Biochemist: The target is a putative bacterial pterin-4-alpha-carbinolamine dehydratase: MATVPELEENERDQLLKDHSDWELAREGKAITRTFQFADFSEAWGFMSRVALIAESHDHHPEWFNVYAKVEITLTTHDAGAHGGLSLRDAKMARAIDRIVG

The starting design is a 93-residue minibinder: GLPKPELLSYEVEVDVDEDDIEIDITFDYKRGGREYRLISWFMVAKDTGDVESYFVPYLASYAEREEKEAPKELIEKARKKFKEALKETLAAQ

Folding the sequences together gives this model.
């Protein structure tokens, strides 16, 4: 049951060009980026900032953390018929990139 | 060629925060007997003035992508309305 449009290939290409540290995953249904920090305190601080942004966007990442490493995956479960990438993912990717510079 | 889009309505929303100005311009339009919606999203970085933008059309009755690209005429109109909204927003700062 779709409530938002899923991005087409040209729009996904634009997303990755604009946010080149992200890479396509799940056969075009997600984008992912890995972050490496100096220690856990820095990783946790980053994750805390992303959590607040996610709540304000009402769009939350899938993520994994071990010590100073954080992996973030963005996807929209109600984009198109079966989920995929949407503008919500582009907005989150931009916001996250703005945090880390 | 393709039939020209018939604009039914549009809405402009502006959101300003510490780092960014977000301007969303949503068009409802008809083309070939069907109703569509175009989401035009613009994000302006306050520190650099750089603009990131997307134009995503879809069938209005359900969010399916029958058209892969927005009508050129509506993209042009979206950019014009974006510049007007941005100018008004900056003048109010």
């Amino acid at each position: 049951m779709a409530t938002v449009p899923e991005l087409e290939e040209n729009e996904r290409d634009q997303l990755l060009k604009d946010h080149s540290d992200w890479e396509l995953a799940r056969e075009g249904k997600a984008i992912t980026r890995t972050f490496q920090f100096a220690d856990f305190s820095e990783a946790w601080g980053f994750m805390s900032r992303v959590a607040l942004i996610a709540e304000s966007h009402d769009h939350h990442p899938e993520w994994f953390n071990v010590y100073a490493k954080v992996e973030i995956t963005l996807t929209t479960h109600d984009a198109g018929a079966h989920g995929g990438l949407s503008l919500r993912d582009a907005k989150m990717a931009r916001a996250i990139d703005r945090i880390v510079g | 060629g393709l039939p020209k889009p018939e604009l039914l309505s549009y809405e402009v929303e502006v959101d300003v925060d510490e780092d960014d100005i977000e301007i969303d311009i949503t068009f409802d339009y008809k083309r070939g007997g069907r109703e569509y919606r175009l989401i035009s999203w613009f994000m302006v970085a306050k520190d650099t003035g750089d603009v990131e933008s997307y134009f995503v059309p879809y069938l209005a009755s359900y969010a399916e992508r029958e058209e892969k690209e927005a009508p050129k005429e509506l993209i042009e109109k979206a950019r014009k309305k974006f510049k007007e909204a941005l100018k008004e927003t900056l003048a109010a700062q």

How does it sit?

Structural biologist: All structures and outcomes here are computed predictions, with nothing measured. The binder lays its sheet across the target's helices. Binder W41, Y54 and V56 cover a patch around target L87, while acidic side chains pair with target K91, R94 and R98. A binder loop meets the target's N-terminal stretch.

Biochemist: The first round makes the binder substitutions W41H and R65K. What happens?

Structural biologist: W41 rests against target K91. R65 lies on target P5 and E8, hydrogen-bonds to the E6 backbone and forms a salt bridge with E11. The pair is predicted to impair binding. H41 touches target L87 and K91, but K65 has no stable partner. Lysine may be unable to reproduce arginine's hydrogen bonding, though either substitution could be responsible.

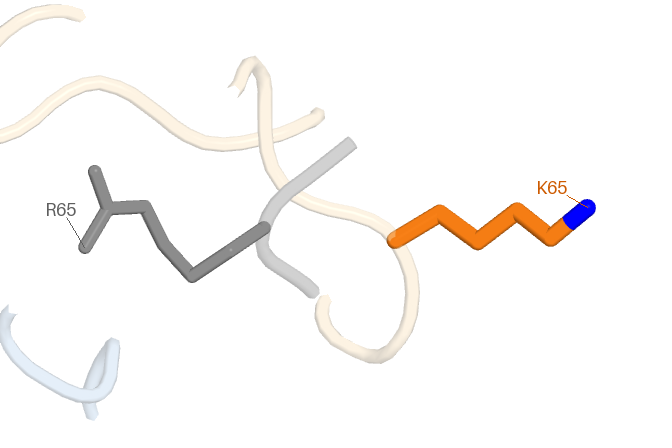
R65K, with the old binder overlaid on the new pose: old side chain gray, new one orange, and target residues, blue in other close-ups, too distant to draw. Here and below, any dashes link polar atoms that lie close in one sampled model; the text counts only contacts that most of the models share.

Biochemist: What about A45D with R65L?

Structural biologist: A45 grazes target R94 and R98, and R65 holds the N-terminal stretch. Predicted affinity falls sharply. The binder cannot be placed reliably, so contacts offer no explanation, although leucine lacks the groups for arginine's polar bonds.

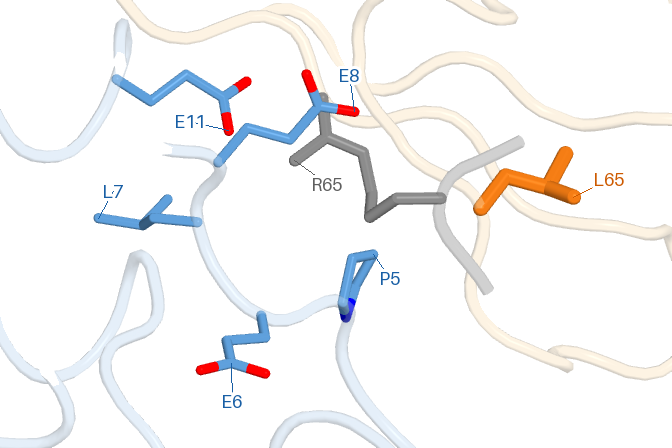
R65L, with target P5, E6, L7, E8 and E11.

Biochemist: And Y62N alone?

Structural biologist: Y62 sits in a loop without lasting contact with the target. The result is a large predicted gain, making this the running best. N62 only brushes target A2, and binder R65 leaves target P5, so the contacts don't explain the gain.

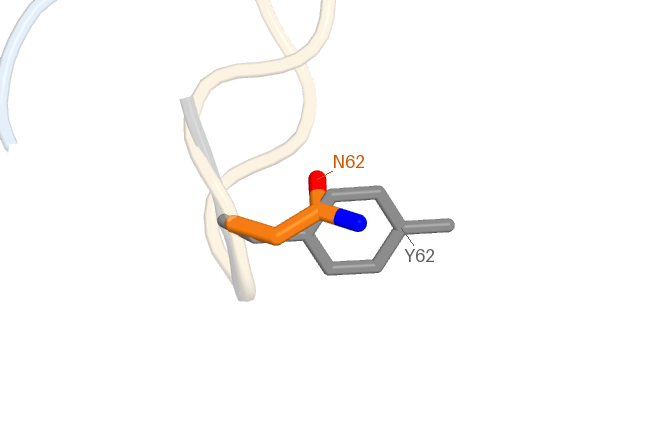
Y62N, with no target residue near enough to show.

Biochemist: On that background, what do D19Y, I39E and S53T do?

Structural biologist: D19, in a loop, and S53, on strand 4, make backbone hydrogen bonds to target R98 and Q14, respectively. I39, on strand 3, leans on target L87. Predicted affinity rises, and all three carry forward. Both backbone bonds persist, Y19 now lies against target R98, and E39 hardly reaches L87. An aromatic ring against arginine may help, but its contribution isn't isolated.

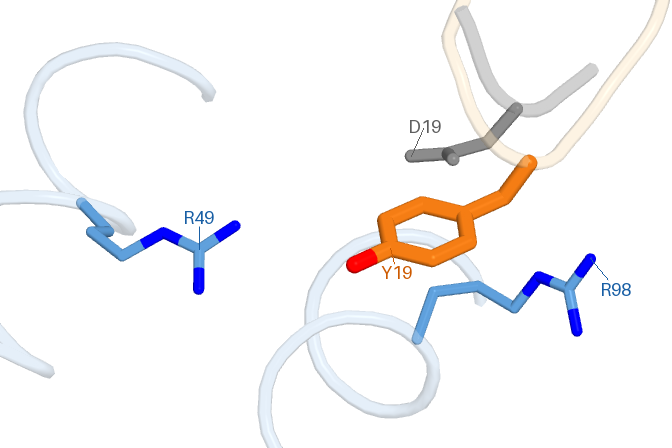
D19Y, with target R49 and R98.

Biochemist: How does V56Y fare?

Structural biologist: V56, on strand 4, nestles against target P5 and L87. Tyrosine is expected to reduce affinity greatly. It adds contacts with target L7 and E11 and a hydrogen bond to the P5 backbone, but binder Y54 loses target A90. The ring probably takes too much room and disturbs neighbouring packing.

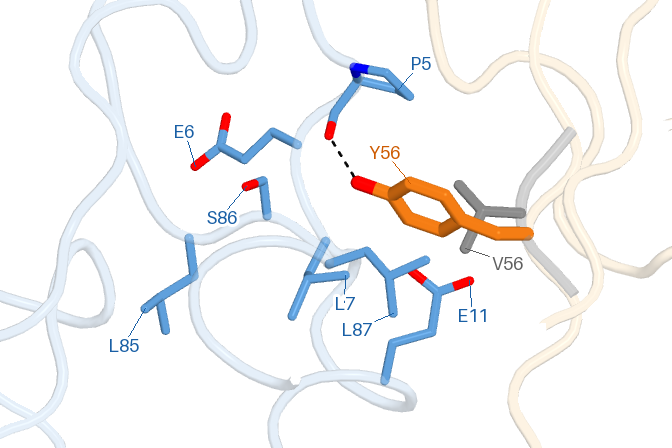
V56Y, with target P5, L7, E11, L87 and their neighbours.

Biochemist: What does R65W do?

Structural biologist: In the running best, R65 contacts target P5, E6, E8 and E11. Predicted affinity decreases steeply. W65 lies against target G80 instead, and binder A63 loses target P5. Since this substitution stands alone, it suggests that arginine's charge and hydrogen bonds anchor the loop in a way bulk cannot.

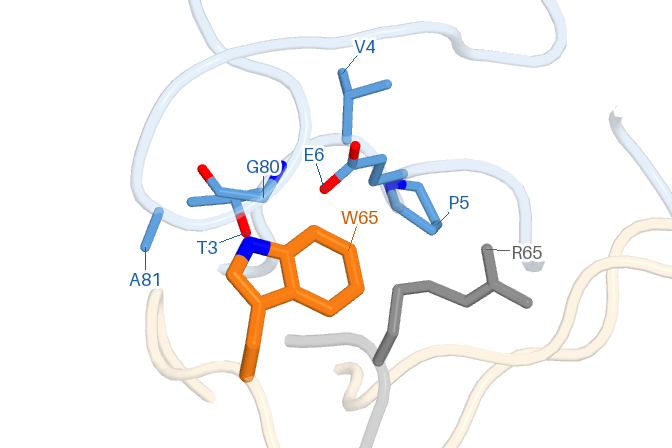
R65W, with the old binder overlaid on the new pose and target T3 to E6, G80 and A81.

Biochemist: And Y58F with K68N?

Structural biologist: Y58, on strand 4, rests on target P5, while loop residue K68 skims target E8. Predicted affinity is essentially unchanged, so neither is kept. Both replacements make the same contacts as before, suggesting that the ring at 58 covers proline without needing its hydroxyl.

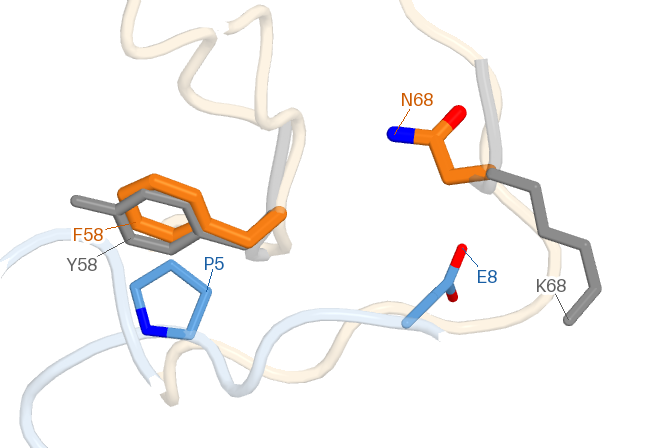
Y58F and K68N, with target P5 and E8.

Biochemist: The next round combines L2K, A45D and R65T. What follows?

Structural biologist: L2 has no regular target partner, A45 grazes target R94 and R98, and R65 grips the N-terminal stretch. There is a large predicted loss. K2 stays unengaged and D45 gains a salt bridge to target R98, but T65 retains only target E8, and binder W41 loses target A90 and R94. Removing arginine is a plausible cause, though A45D may contribute.

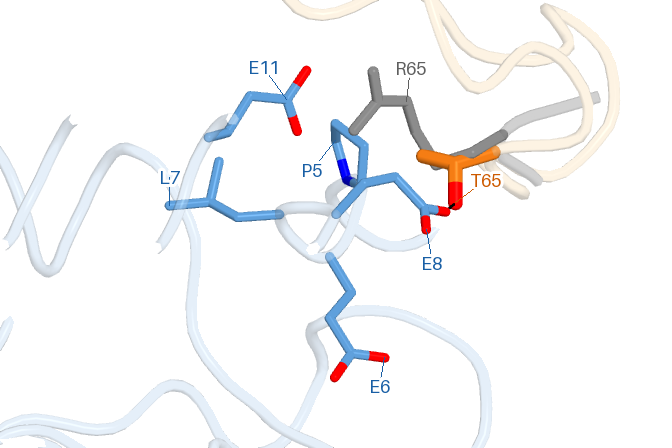
R65T, with target P5, E6, L7, E8 and E11.

Biochemist: What about D20S, E22A and Y54N?

Structural biologist: On strand 2, D20 pairs with target R94 and R98, and E22 with target K91. Y54 covers target Q14, L87 and A90 and hydrogen-bonds to the L15 backbone. The set is predicted to impair binding severely. S20 and A22 disengage, and N54 keeps only target L87. Losing both charge pairing and aromatic packing probably outweighs a new salt bridge from binder E39 to target K91.

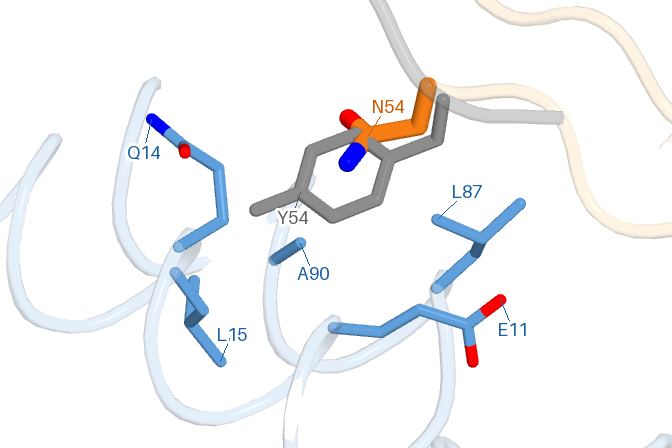
Y54N, with target E11, Q14, L15, L87 and A90.

Biochemist: And M43A with E67N?

Structural biologist: M43, on strand 3, lies against target R94, and loop residue E67 has no consistent contact. This pair is expected to enhance affinity and joins the running best. A43 still touches target R94, while N67 brushes target E8. Binder Y19 gains a hydrogen bond to target R49, though binder E22 loses its bridge to target K91. A smaller residue at 43 may let the sheet settle better, but the two effects aren't separated.

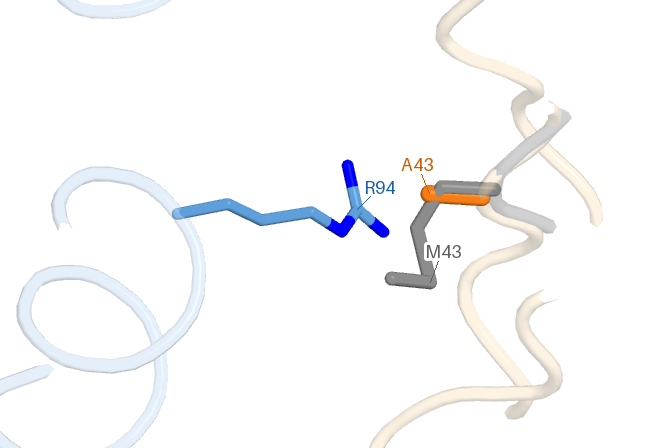
M43A, with target R94.

Biochemist: How do E39W and V44E compare with that?

Structural biologist: Both sit on strand 3, where E39 scarcely reaches target L87 and V44 scarcely reaches target R94. Predicted affinity holds about level, and the running best stays. W39 spreads over target V4, P5 and L87, while E44 remains marginal. Either the added packing is worth little, or V44E offsets it.

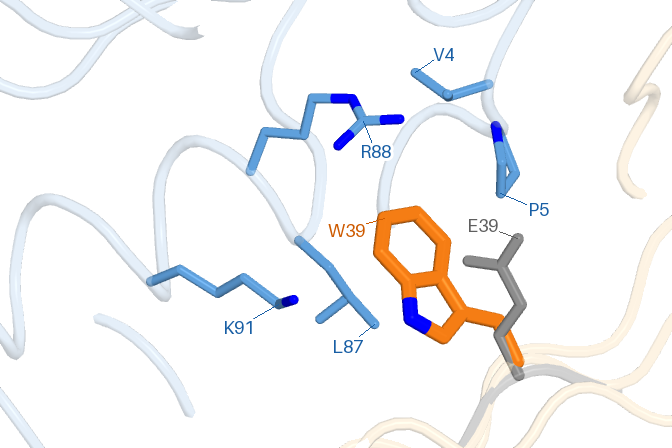
E39W, with target V4, P5, L87, R88 and K91.

Biochemist: And V44M by itself?

Structural biologist: V44 has just that glancing contact with target R94. No appreciable change in affinity is predicted, so valine remains. Methionine makes the same faint contact, suggesting this side chain contributes little to the interface.

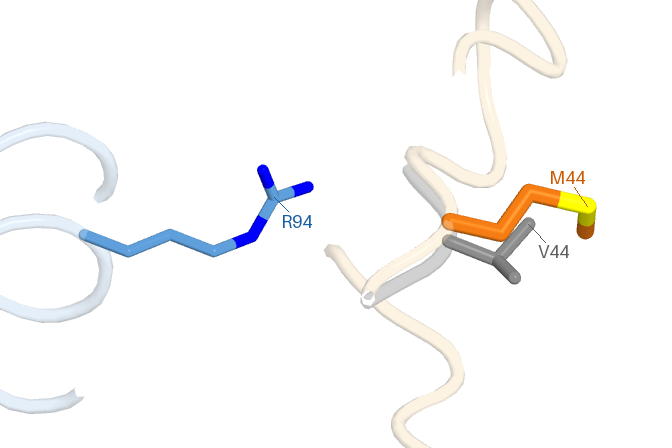
V44M, with target R94.

Biochemist: What comes of D47N with E52V?

Structural biologist: Loop residue D47 pairs with target R98. E52, on strand 4, forms a salt bridge with target R94 and a hydrogen bond with H19, while lying against the like-charged D18. Predicted affinity falls a long way, and no trustworthy pose emerges. Any relief of repulsion from target D18 seems too small to repay the lost polar contacts, though which substitution matters more is unclear.

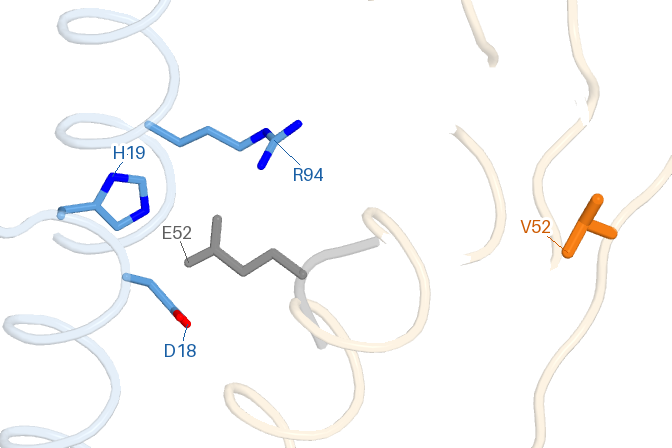
E52V, with the variant overlaid on the earlier pose and target D18, H19 and R94.

Biochemist: T53S restores the starting residue. What is its effect?

Structural biologist: T53 hydrogen-bonds through its backbone to target Q14. Predicted affinity stays much the same, and threonine is retained. Serine keeps that bond, which probably explains the tolerance, since it needs no particular side chain. Hydrogen bonds also appear from binder Y54 to target D18 and from binder N67 to target E8, without evident benefit.

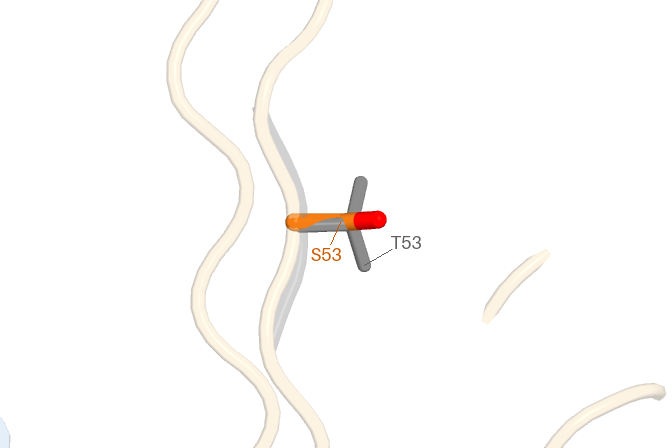
T53S, with no target residue near enough to show.

Biochemist: What about A43E together with V56Y?

Structural biologist: A43 touches target R94, and V56 meets target P5 and L87. The predicted loss is large. E43 forms a salt bridge with target R94, and Y56 contacts target L7, E11 and L87. However, binder T53 and Y54 lose target Q14, and binder E52 no longer rests against target H19. Crowding may displace strand 4. Tyrosine alone already gives a large predicted loss, so glutamate's share is uncertain.

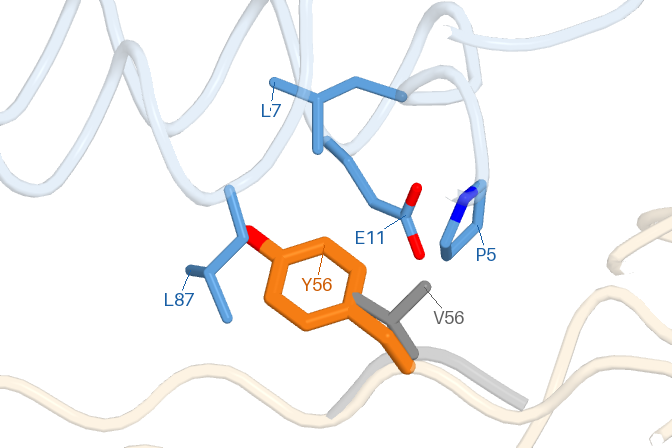
V56Y, with target P5, L7, E11 and L87.

Biochemist: And D20E, K46H and A63S?

Structural biologist: D20 bridges target R94 and R98. In the loops, K46 skims target R98, and A63 rests on target V4 and P5. Together they are expected to reduce affinity. E20 keeps target R94 but loses R98, and H46 disengages. S63 adds a hydrogen bond to the target T3 backbone, while binder V56 loses target L87. The longer acid may fit the arginine pair less well, although any of the three could contribute.

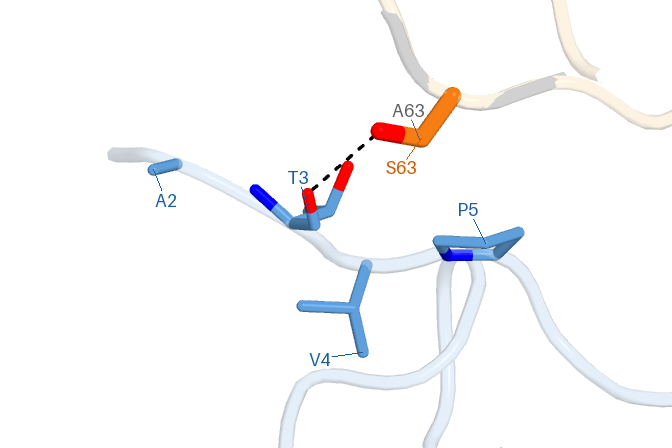
A63S, with target A2, T3, V4 and P5.

Biochemist: What does A43Q do?

Structural biologist: A43 sits against target R94. With glutamine, predicted affinity decreases. Q43 keeps that contact, and binder E22 regains its bridge to target K91, so lost contacts aren't the explanation. Taken with the methionine and glutamate variants, this suggests that a small side chain fits best beside target R94.

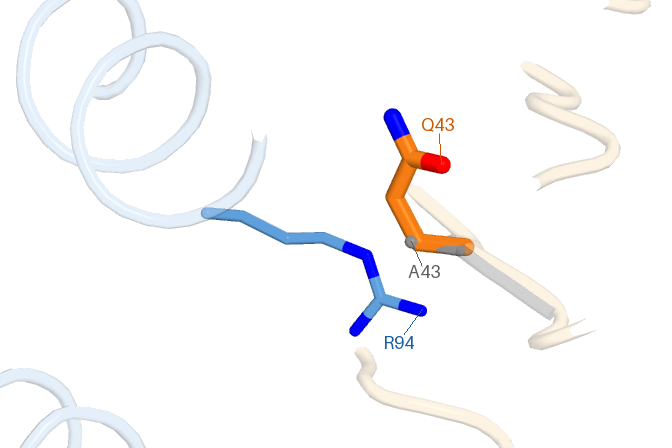
A43Q, with target R94.

Biochemist: Which design ranks highest overall?

Structural biologist: The one carrying D19Y, I39E, M43A, S53T, Y62N and E67N. That combination is predicted to improve binding greatly over the start, with a confidently modelled interface. Its sequence is: GLPKPELLSYEVEVDVDEYDIEIDITFDYKRGGREYRLESWFAVAKDTGDVETYFVPYLASNAERENKEAPKELIEKARKKFKEALKETLAAQ

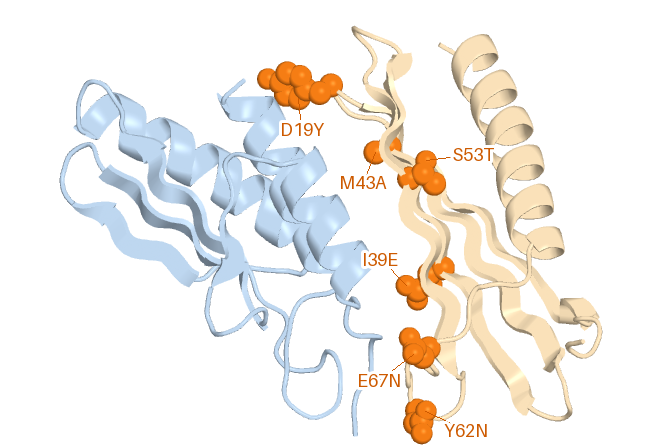
The final complex, with the target pale blue, the binder pale orange and side chains that differ from the start as orange spheres.

Biochemist: So what does this target want from a binder?

Structural biologist: The predictions favor a nonpolar centre flanked by matched charges. At the centre, binder W41 and Y54 supply aromatic rings around target L87, compact V56 fits against target P5 and L87, and tyrosine or phenylalanine at 58 covers target P5. On one flank, binder D20, D47 and E52 offer acids to target R94 and R98. On the other, binder R65 engages target E11 and the E6 backbone. Support for the acids and rings comes from combined substitutions, so their individual weights are uncertain.

The predictions also favor alanine at binder position 43, possibly tyrosine at 19, and asparagine over tyrosine at 62, for reasons the contacts don't reveal. Positions 44 and 53 tolerate conservative changes. They disfavor replacing R65, stripping the acids, or putting tyrosine at 56 or a long side chain at 43, even when the larger residue makes additional contacts.